User: The target is a rhodanese-like domain from Hexamita inflata: MMQMFSPSSLIIDVRDHDYGLGGCIQNAIHIPHFYPQKIINRVNNSPFIFIYVYCQCGLNRSVKIANILRENCFGKEIFVIEGGFTQFSDEFRQFIV

The starting binder is an antibody Fv: VH: QVQLLESGAVLARPGTSVKISCKASGFNLNYYTMHWVKQRPGQGLEWIGGNLVGFDETMYDPKFQGRVTITADTSTSTVFMELSSLRSEDTAVYYCAREGADSLDYWGQGTLVTVSS VL: DIQMTQSPSSLSASVGDRVTITCKASQDISKWLSWYQQKPEKAPKSLIYYASSLADGVPSRFSGSGSGTDYTLTISSLQPEDFATYYCLQDKGYLATFGGGTKVEIK

Modelled complex:
Amino acid sequence: MMQMFSPSSLIIDVRDHDYGLGGCIQNAIHIPHFYPQKIINRVNNSPFIFIYVYCQCGLNRSVKIANILRENCFGKEIFVIEGGFTQFSDEFRQFIV
Amino acid sequence: QVQLLESGAVLARPGTSVKISCKASGFNLNYYTMHWVKQRPGQGLEWIGGNLVGFDETMYDPKFQGRVTITADTSTSTVFMELSSLRSEDTAVYYCAREGADSLDYWGQGTLVTVSS
Amino acid sequence: DIQMTQSPSSLSASVGDRVTITCKASQDISKWLSWYQQKPEKAPKSLIYYASSLADGVPSRFSGSGSGTDYTLTISSLQPEDFATYYCLQDKGYLATFGGGTKVEIK
Repeated sequence: MMQMFSPSSLIIDVRDHDYGLGGCIQNAIHIPHFYPQKIINRVNNSPFIFIYVYCQCGLNRSVKIANILRENCFGKEIFVIEGGFTQFSDEFRQFIV
Repeated sequence: QVQLLESGAVLARPGTSVKISCKASGFNLNYYTMHWVKQRPGQGLEWIGGNLVGFDETMYDPKFQGRVTITADTSTSTVFMELSSLRSEDTAVYYCAREGADSLDYWGQGTLVTVSS
Repeated sequence: DIQMTQSPSSLSASVGDRVTITCKASQDISKWLSWYQQKPEKAPKSLIYYASSLADGVPSRFSGSGSGTDYTLTISSLQPEDFATYYCLQDKGYLATFGGGTKVEIK
């Protein structure tokens, strides 16, 4: 749980038209999934080891982006937030901004 | 070594359709969003839409929605833009461009479409 | 939709002049703004990305700044090869938008 908020972790919100609906996960940066090269570049040029990716439901956009990151970003551990923003916000409301 | 090569100039009649190709080389099309940009003679750049090729997902500027179709064929590494119901104001140069890490970093040479009469 | 207002639409300047071009967005674009240079009958060329980072091979006389809604391209000492039309592009949202362009002409 707290690893995703550690100094070694980067959280990426990849929502696009639905960005900000119900809020955002604390400390997440926002790069829409439509721009995969921006996401790759941000991850590769960062010191973060653990990369957490989320979209609204955790079934499509975040999974596909995570696969692209695994294929293009070496030395990083890539995680998809299970259930996306919807499930995370229901379970961990204290971390929503 | 990245290169985008567009198909040749087109002369078209009003009410018809045109399909422009953009052949990509030197990179994996599946990891990129490919954009289309319009420029009328003597005028500025206008974004038409983009295709996130690996997701088979396309977005259009609302002013082109319904008349433009952007597609890709990953087996030939080619992106296409089809514009239907052509009008005189569609006379323009059409560029394809690759979304790089932080910008549109590589551009095709442009395809002139001329809509007569 | 995010609207981009670019100004001026044209300007005349001499070699050695400092030139400033601005783009204003209708809402916060969080530095997701790039600048392009276009010469006649050529495709545009990337100059600046993420508001202030120089693209590869771009001379250091070009600089970008800004945040929120207000962004600026500056050419510190105009050179003969800099006479061109300049465009900003926002791509924060899934719908990208170009500014209207600024033609920089020899005085």

What is the site like?

Advisor: It centres on the target's loop residues H33, F34 and Y35 and the helical P36, Q37 and K38. D16 and H17 lie in another loop, and K64, I65, I68, E71 and N72 form a helical patch. Binder residues are marked VH or VL and numbered sequentially along each chain; unmarked residues are the target's. All structures and outcomes here are model predictions, untested by experiment.

User: What does VL A96P do to the starting design?

Advisor: It gives a predicted gain and becomes the current lead. The alanine in CDR-L3 has no steady contact, while proline grazes Y35, and the VL Y94 backbone gains a hydrogen bond to Y35. Proline may stiffen the loop in a useful shape.

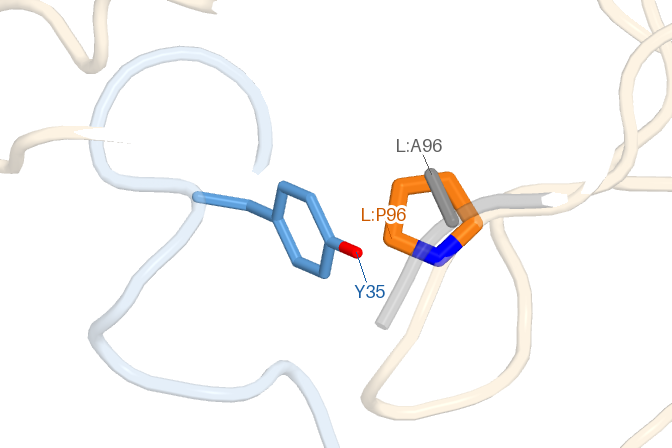
VL A96P beside Y35, with the old side chain gray, the new one orange and target residues blue. Here and below, any dashes link polar atoms that lie close in one sampled model; the text counts only contacts that most of the models share.

User: What about VH T33S with VH L52Q?

Advisor: That candidate is inferior to the current lead by the score. In CDR-H1, serine keeps threonine's packing and hydrogen bond at F34. In CDR-H2, glutamine keeps leucine's contacts with F34 and P36 but loses H33. VH H35 reaches F34, while the VL Y94 bond to Y35 goes. A polar amide may suit this greasy spot poorly, though neither edit is isolated.

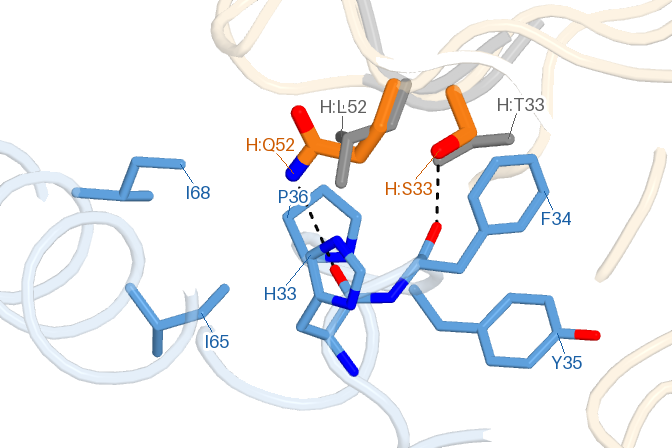
VH L52Q and VH T33S near H33, F34 and P36.

User: And VH T33Y with VL Y94N?

Advisor: This is a large predicted loss, with no reliable placement on the target. Tyrosine may be too bulky for the threonine's spot against F34, and asparagine lacks the ring that VL Y94 lays against D16 and H17. Either could be responsible.

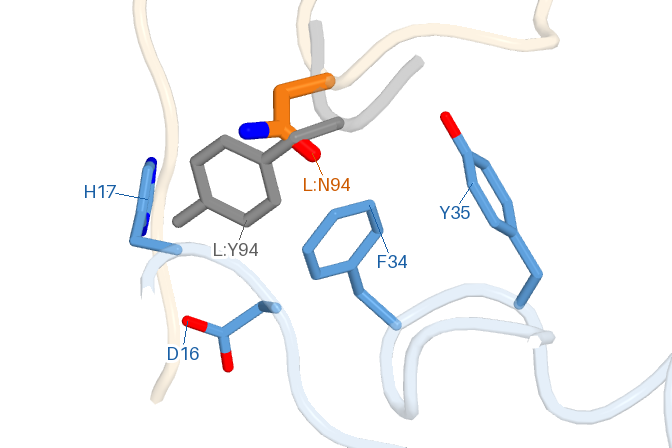
VL Y94N with D16, H17, F34 and Y35.

User: How do VH T33D, VH G100L and VL P96G fare together?

Advisor: The candidate is expected to be a much weaker binder. Its pose is uncertain, so explanations are tentative. Aspartate brings charge next to F34, leucine adds bulk where the CDR-H3 glycine skims Q37 and K38, and VL P96G gives up proline's rigidity.

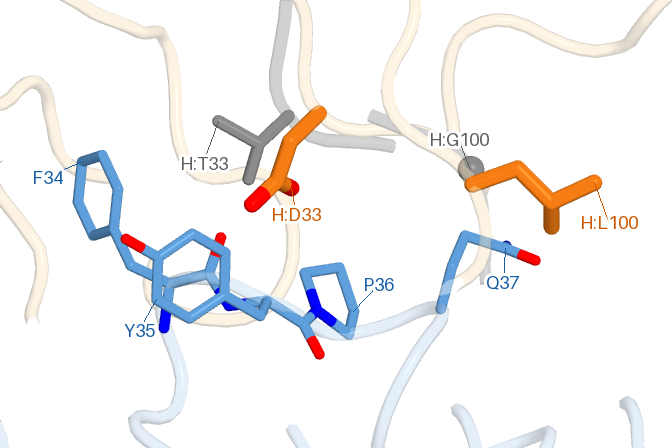
VH T33D and VH G100L laid onto the lead's pose, near F34, Y35, P36 and Q37.

User: What happens with VH Y31W and VH T58Y?

Advisor: The pair is predicted to bind more weakly. Tryptophan retains the backbone hydrogen bond to Q37 and the packing on I68, but loses N72 and rests against E71 without tyrosine's hydrogen bond. VH position 58 only brushes F34 before and after, so the missing tyrosine hydroxyl at VH 31 is the likelier cause.

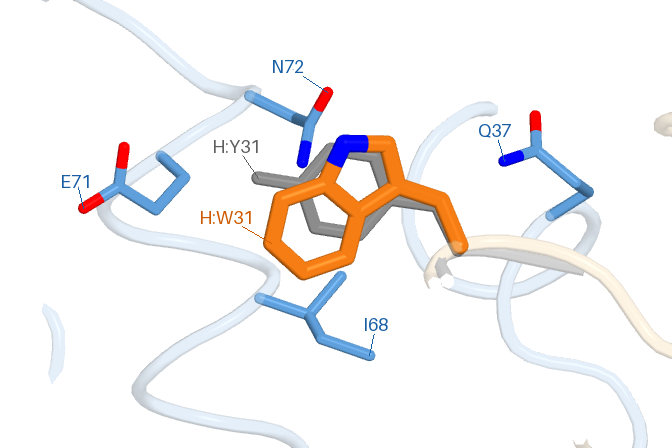
VH Y31W with Q37, I68, E71 and N72.

User: What does VH F55E do?

Advisor: It is a predicted loss. This CDR-H2 phenylalanine lies against H33, K64, I65 and I68. Glutamate keeps only K64, now with a salt bridge, and the VL Y94 bond to Y35 disappears. An exposed ion pair apparently cannot repay the lost nonpolar packing.

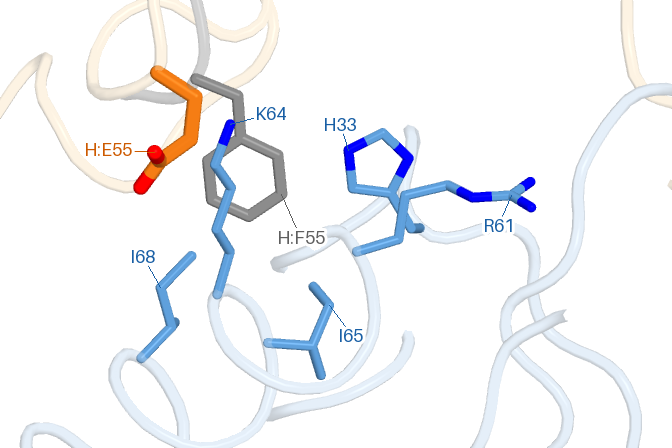
VH F55E with H33, K64, I65 and I68.

User: And VH L52D with VH E99P?

Advisor: They are far inferior by the score, and no dependable pose emerges. Aspartate would put a charge where leucine nestles against H33, F34 and P36, which is usually costly. Proline replaces a residue touching Y35 and could also distort CDR-H3.

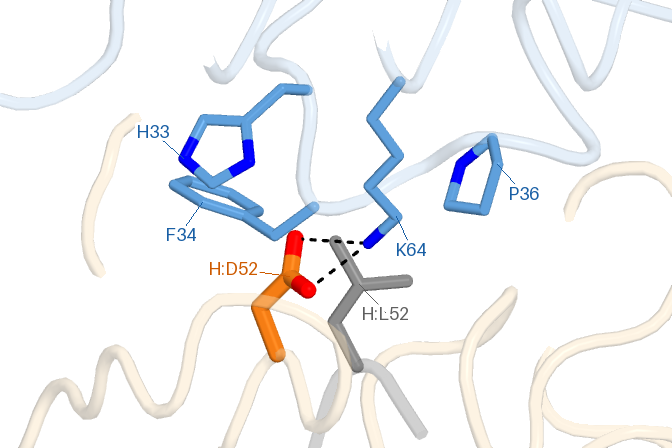
VH L52D near H33, F34, P36 and K64.

User: What comes of VH Y31E with VH G100D?

Advisor: Binding is predicted to be much weaker, and the model cannot settle on an arrangement. Glutamate removes the ring that covers I68 and N72 and may repel E71. Aspartate may crowd the glycine's place by Q37 and K38.

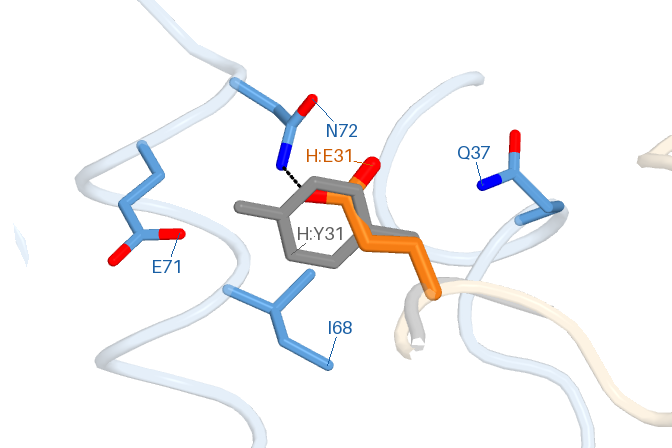
VH Y31E with Q37, I68, E71 and N72.

User: How about VL W32E with VL P96Y?

Advisor: This candidate is expected to be a weaker binder. In CDR-L1, tryptophan's packing on K38 gives way to salt bridges with K38 and R42. The new tyrosine presses on Y35, as do VH T33 and VH H35. However, VL G93 loses its backbone bond to Y35, and VH Y31 leaves N72. The added contacts seem not to offset those surrendered.

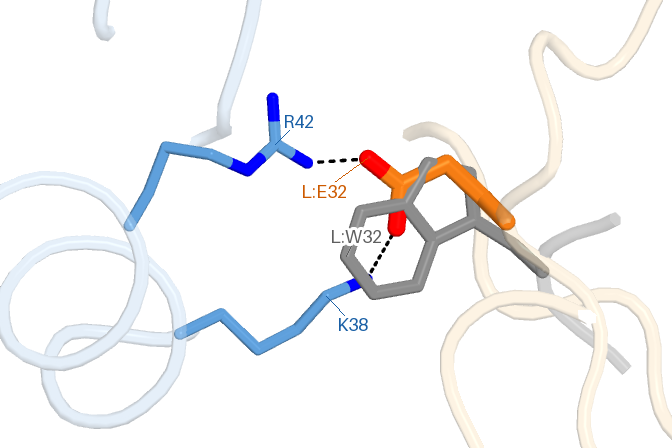
VL W32E with K38 and R42.

User: What about VH T33E with VH F55W?

Advisor: The predicted loss is large, and the binder sits differently. Glutamate leaves F34 for a salt bridge with K38, while tryptophan meets Q37 instead of phenylalanine's patch around K64 and I68. These contacts belong to another pose, so they say little about fit in the original one.

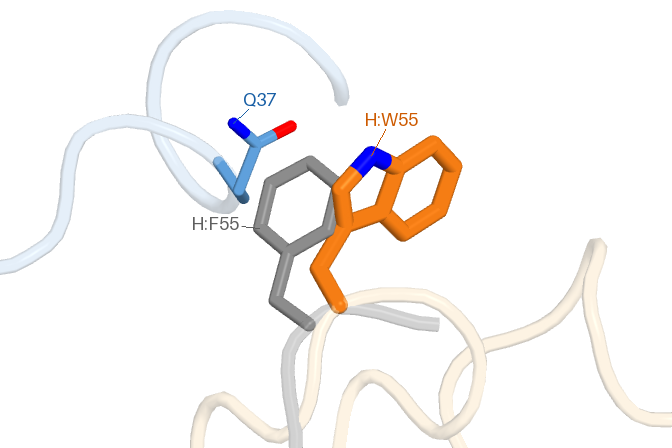
VH F55W near Q37, with the lead overlaid on the candidate's pose.

User: And VH L52F with VL G93T?

Advisor: This candidate is predicted to bind more tightly and is now the current lead. Phenylalanine keeps leucine's contacts with H33, F34 and P36 and extends to I65 and I68. Threonine preserves glycine's backbone bond to Y35, although the one from VL Y94 drops out. Fuller hydrophobic packing is the plausible reason, but the edits come together.

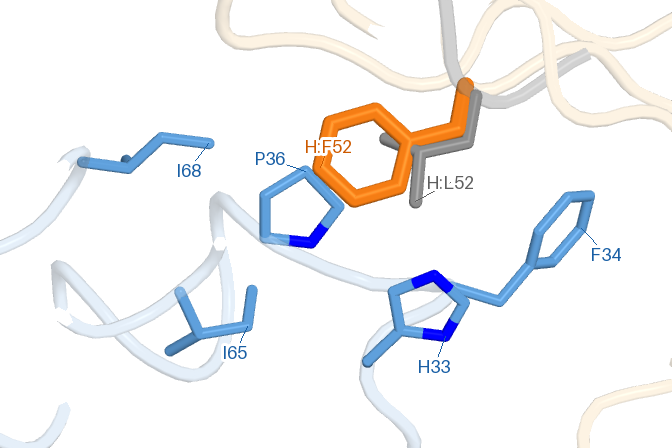
VH L52F with H33, F34, P36, I65 and I68.

User: What do VH F52I, VH G100V and VL L95R do?

Advisor: They leave the candidate far inferior by the score, without a trustworthy pose. Isoleucine probably cannot span from F34 to I68 as the ring does. Valine restricts the backbone near Q37 and K38, and arginine adds charge where leucine just grazes Y35. Their effects cannot be separated.

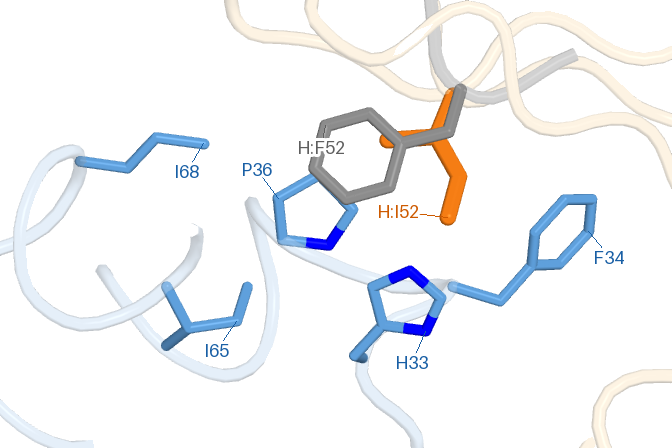
VH F52I laid onto the lead's pose, among H33, F34, P36, I65 and I68.

User: How about VH T58S, VH E99H and VH A101S?

Advisor: The combination is superior by the score, and all of it carries forward into the current lead. VH position 58 has no steady contact either way. Histidine lies against Y35 as glutamate does, and serine against N41 as alanine does. Histidine may be a better neighbour for an aromatic ring, but these unchanged contacts do not explain the result.

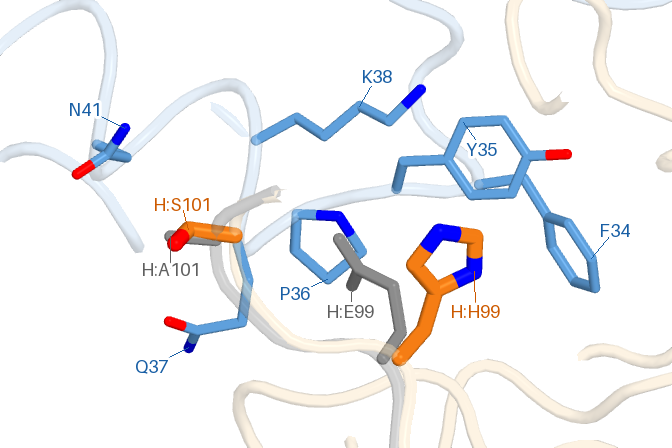
VH E99H and VH A101S near Y35, K38 and N41.

User: What happens with VH Y31N and VH T33I?

Advisor: A much weaker binder is expected, and its placement is unresolved. Asparagine is probably too short to reproduce tyrosine's reach to I68 and E71. Isoleucine is branched like threonine but has no hydroxyl for the F34 backbone.

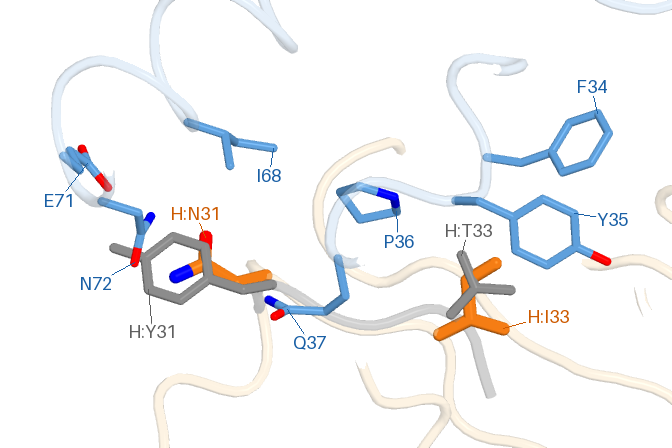
VH Y31N and VH T33I near F34, Q37, I68, E71 and N72.

User: And VH Y32S alone?

Advisor: It brings a predicted loss. The CDR-H1 tyrosine rests on Q37, whereas serine makes only glancing contact with P36 and Q37. VH F55 also slips off I68, suggesting that the ring helps seat the neighbouring loop too.

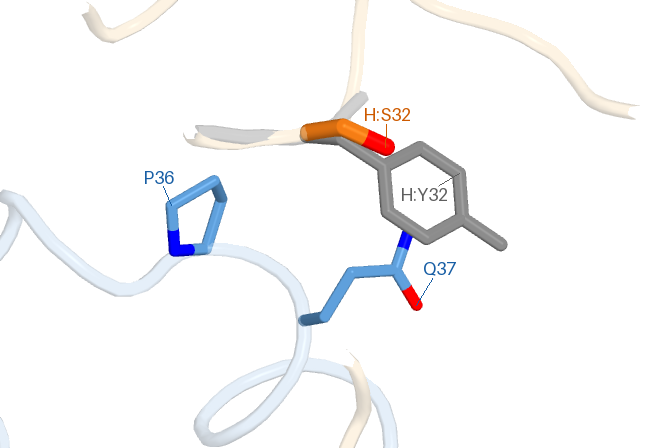
VH Y32S with P36 and Q37.

User: What about VH Y31D, VH G100D and VL Y94K?

Advisor: Together they are predicted to bind far more weakly. VH D31 keeps the backbone bond to Q37 and hydrogen-bonds to N72, but loses I68 and sits near the like charge of E71. VH D100 just skims Q37. Lysine moves from D16, H17 and Y35 to F34. VH M59 also loses D16, and VL D91 its packing on Y35 and K38, so the disruption looks widespread.

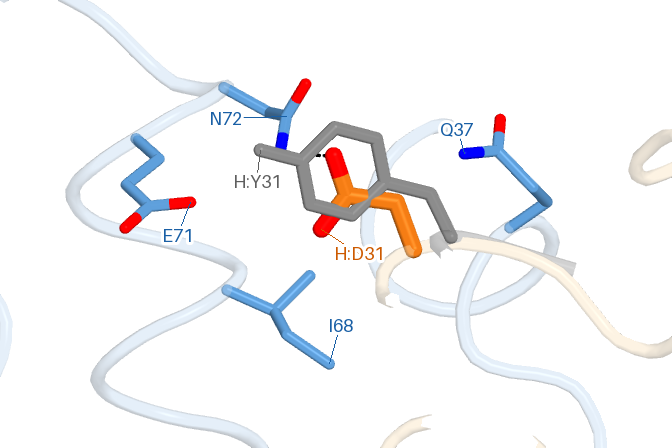
VH Y31D with Q37, I68, E71 and N72.

User: What does VL Y94K do by itself?

Advisor: It is inferior by the score. Lysine touches F34 and forms a salt bridge with D16, but gives up tyrosine's H17 contact and the backbone bond to Y35, which the current lead has regained. VH F55 shifts from I68 toward H33 and R61, and VH E57 trades its K64 salt bridge for a spot near the like-charged D16. The ring appears more useful than the charge. This smaller loss suggests that the VH edits add to the previous candidate's decline.

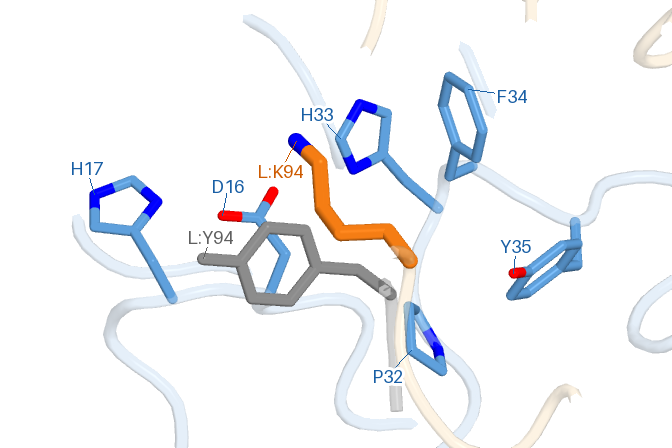
VL Y94K with D16, H17, F34 and Y35.

User: Which design is best overall, and what does this target want?

Advisor: The best carries VH L52F, T58S, E99H and A101S with VL G93T and A96P. It is far superior to the start by the score, and its predicted interface is confident.

Its sequences are: VH: QVQLLESGAVLARPGTSVKISCKASGFNLNYYTMHWVKQRPGQGLEWIGGNFVGFDESMYDPKFQGRVTITADTSTSTVFMELSSLRSEDTAVYYCARHGSDSLDYWGQGTLVTVSS VL: DIQMTQSPSSLSASVGDRVTITCKASQDISKWLSWYQQKPEKAPKSLIYYASSLADGVPSRFSGSGSGTDYTLTISSLQPEDFATYYCLQDKTYLPTFGGGTKVEIK

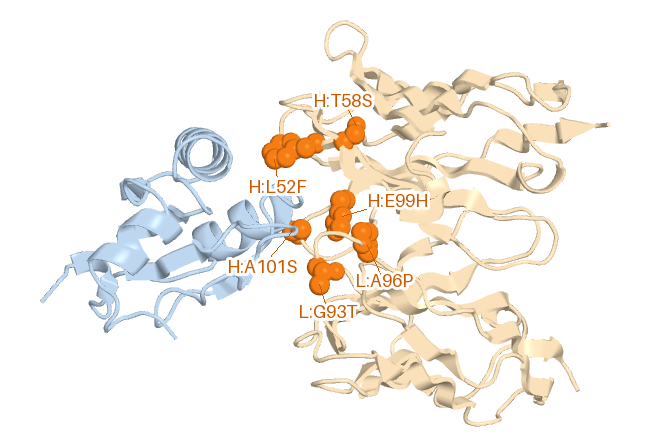
The whole final complex, with the target pale blue, the binder pale orange and side chains that differ from the start as orange spheres.

The predictions favor aromatic cover across the site. Phenylalanines at VH 52 and 55 serve the surface from F34 to I68. VH Y31 packs on I68 while bonding to E71, VH Y32 rests on Q37, and VL Y94 covers D16 and H17. K38 is held by VL W32 and a salt bridge from VL D91. Around Y35, the favored arrangement has VH H99, backbone bonds from CDR-L3 and proline at VL 96.

They also favor keeping the small, hydroxyl-bearing threonine at VH 33 against the F34 backbone, and glycine at VH 100, although both are only ever changed alongside other edits. They disfavor acids near E71, polar or charged residues at VH 52, shrinking VH Y32, and exchanging a well-packed ring for a salt bridge.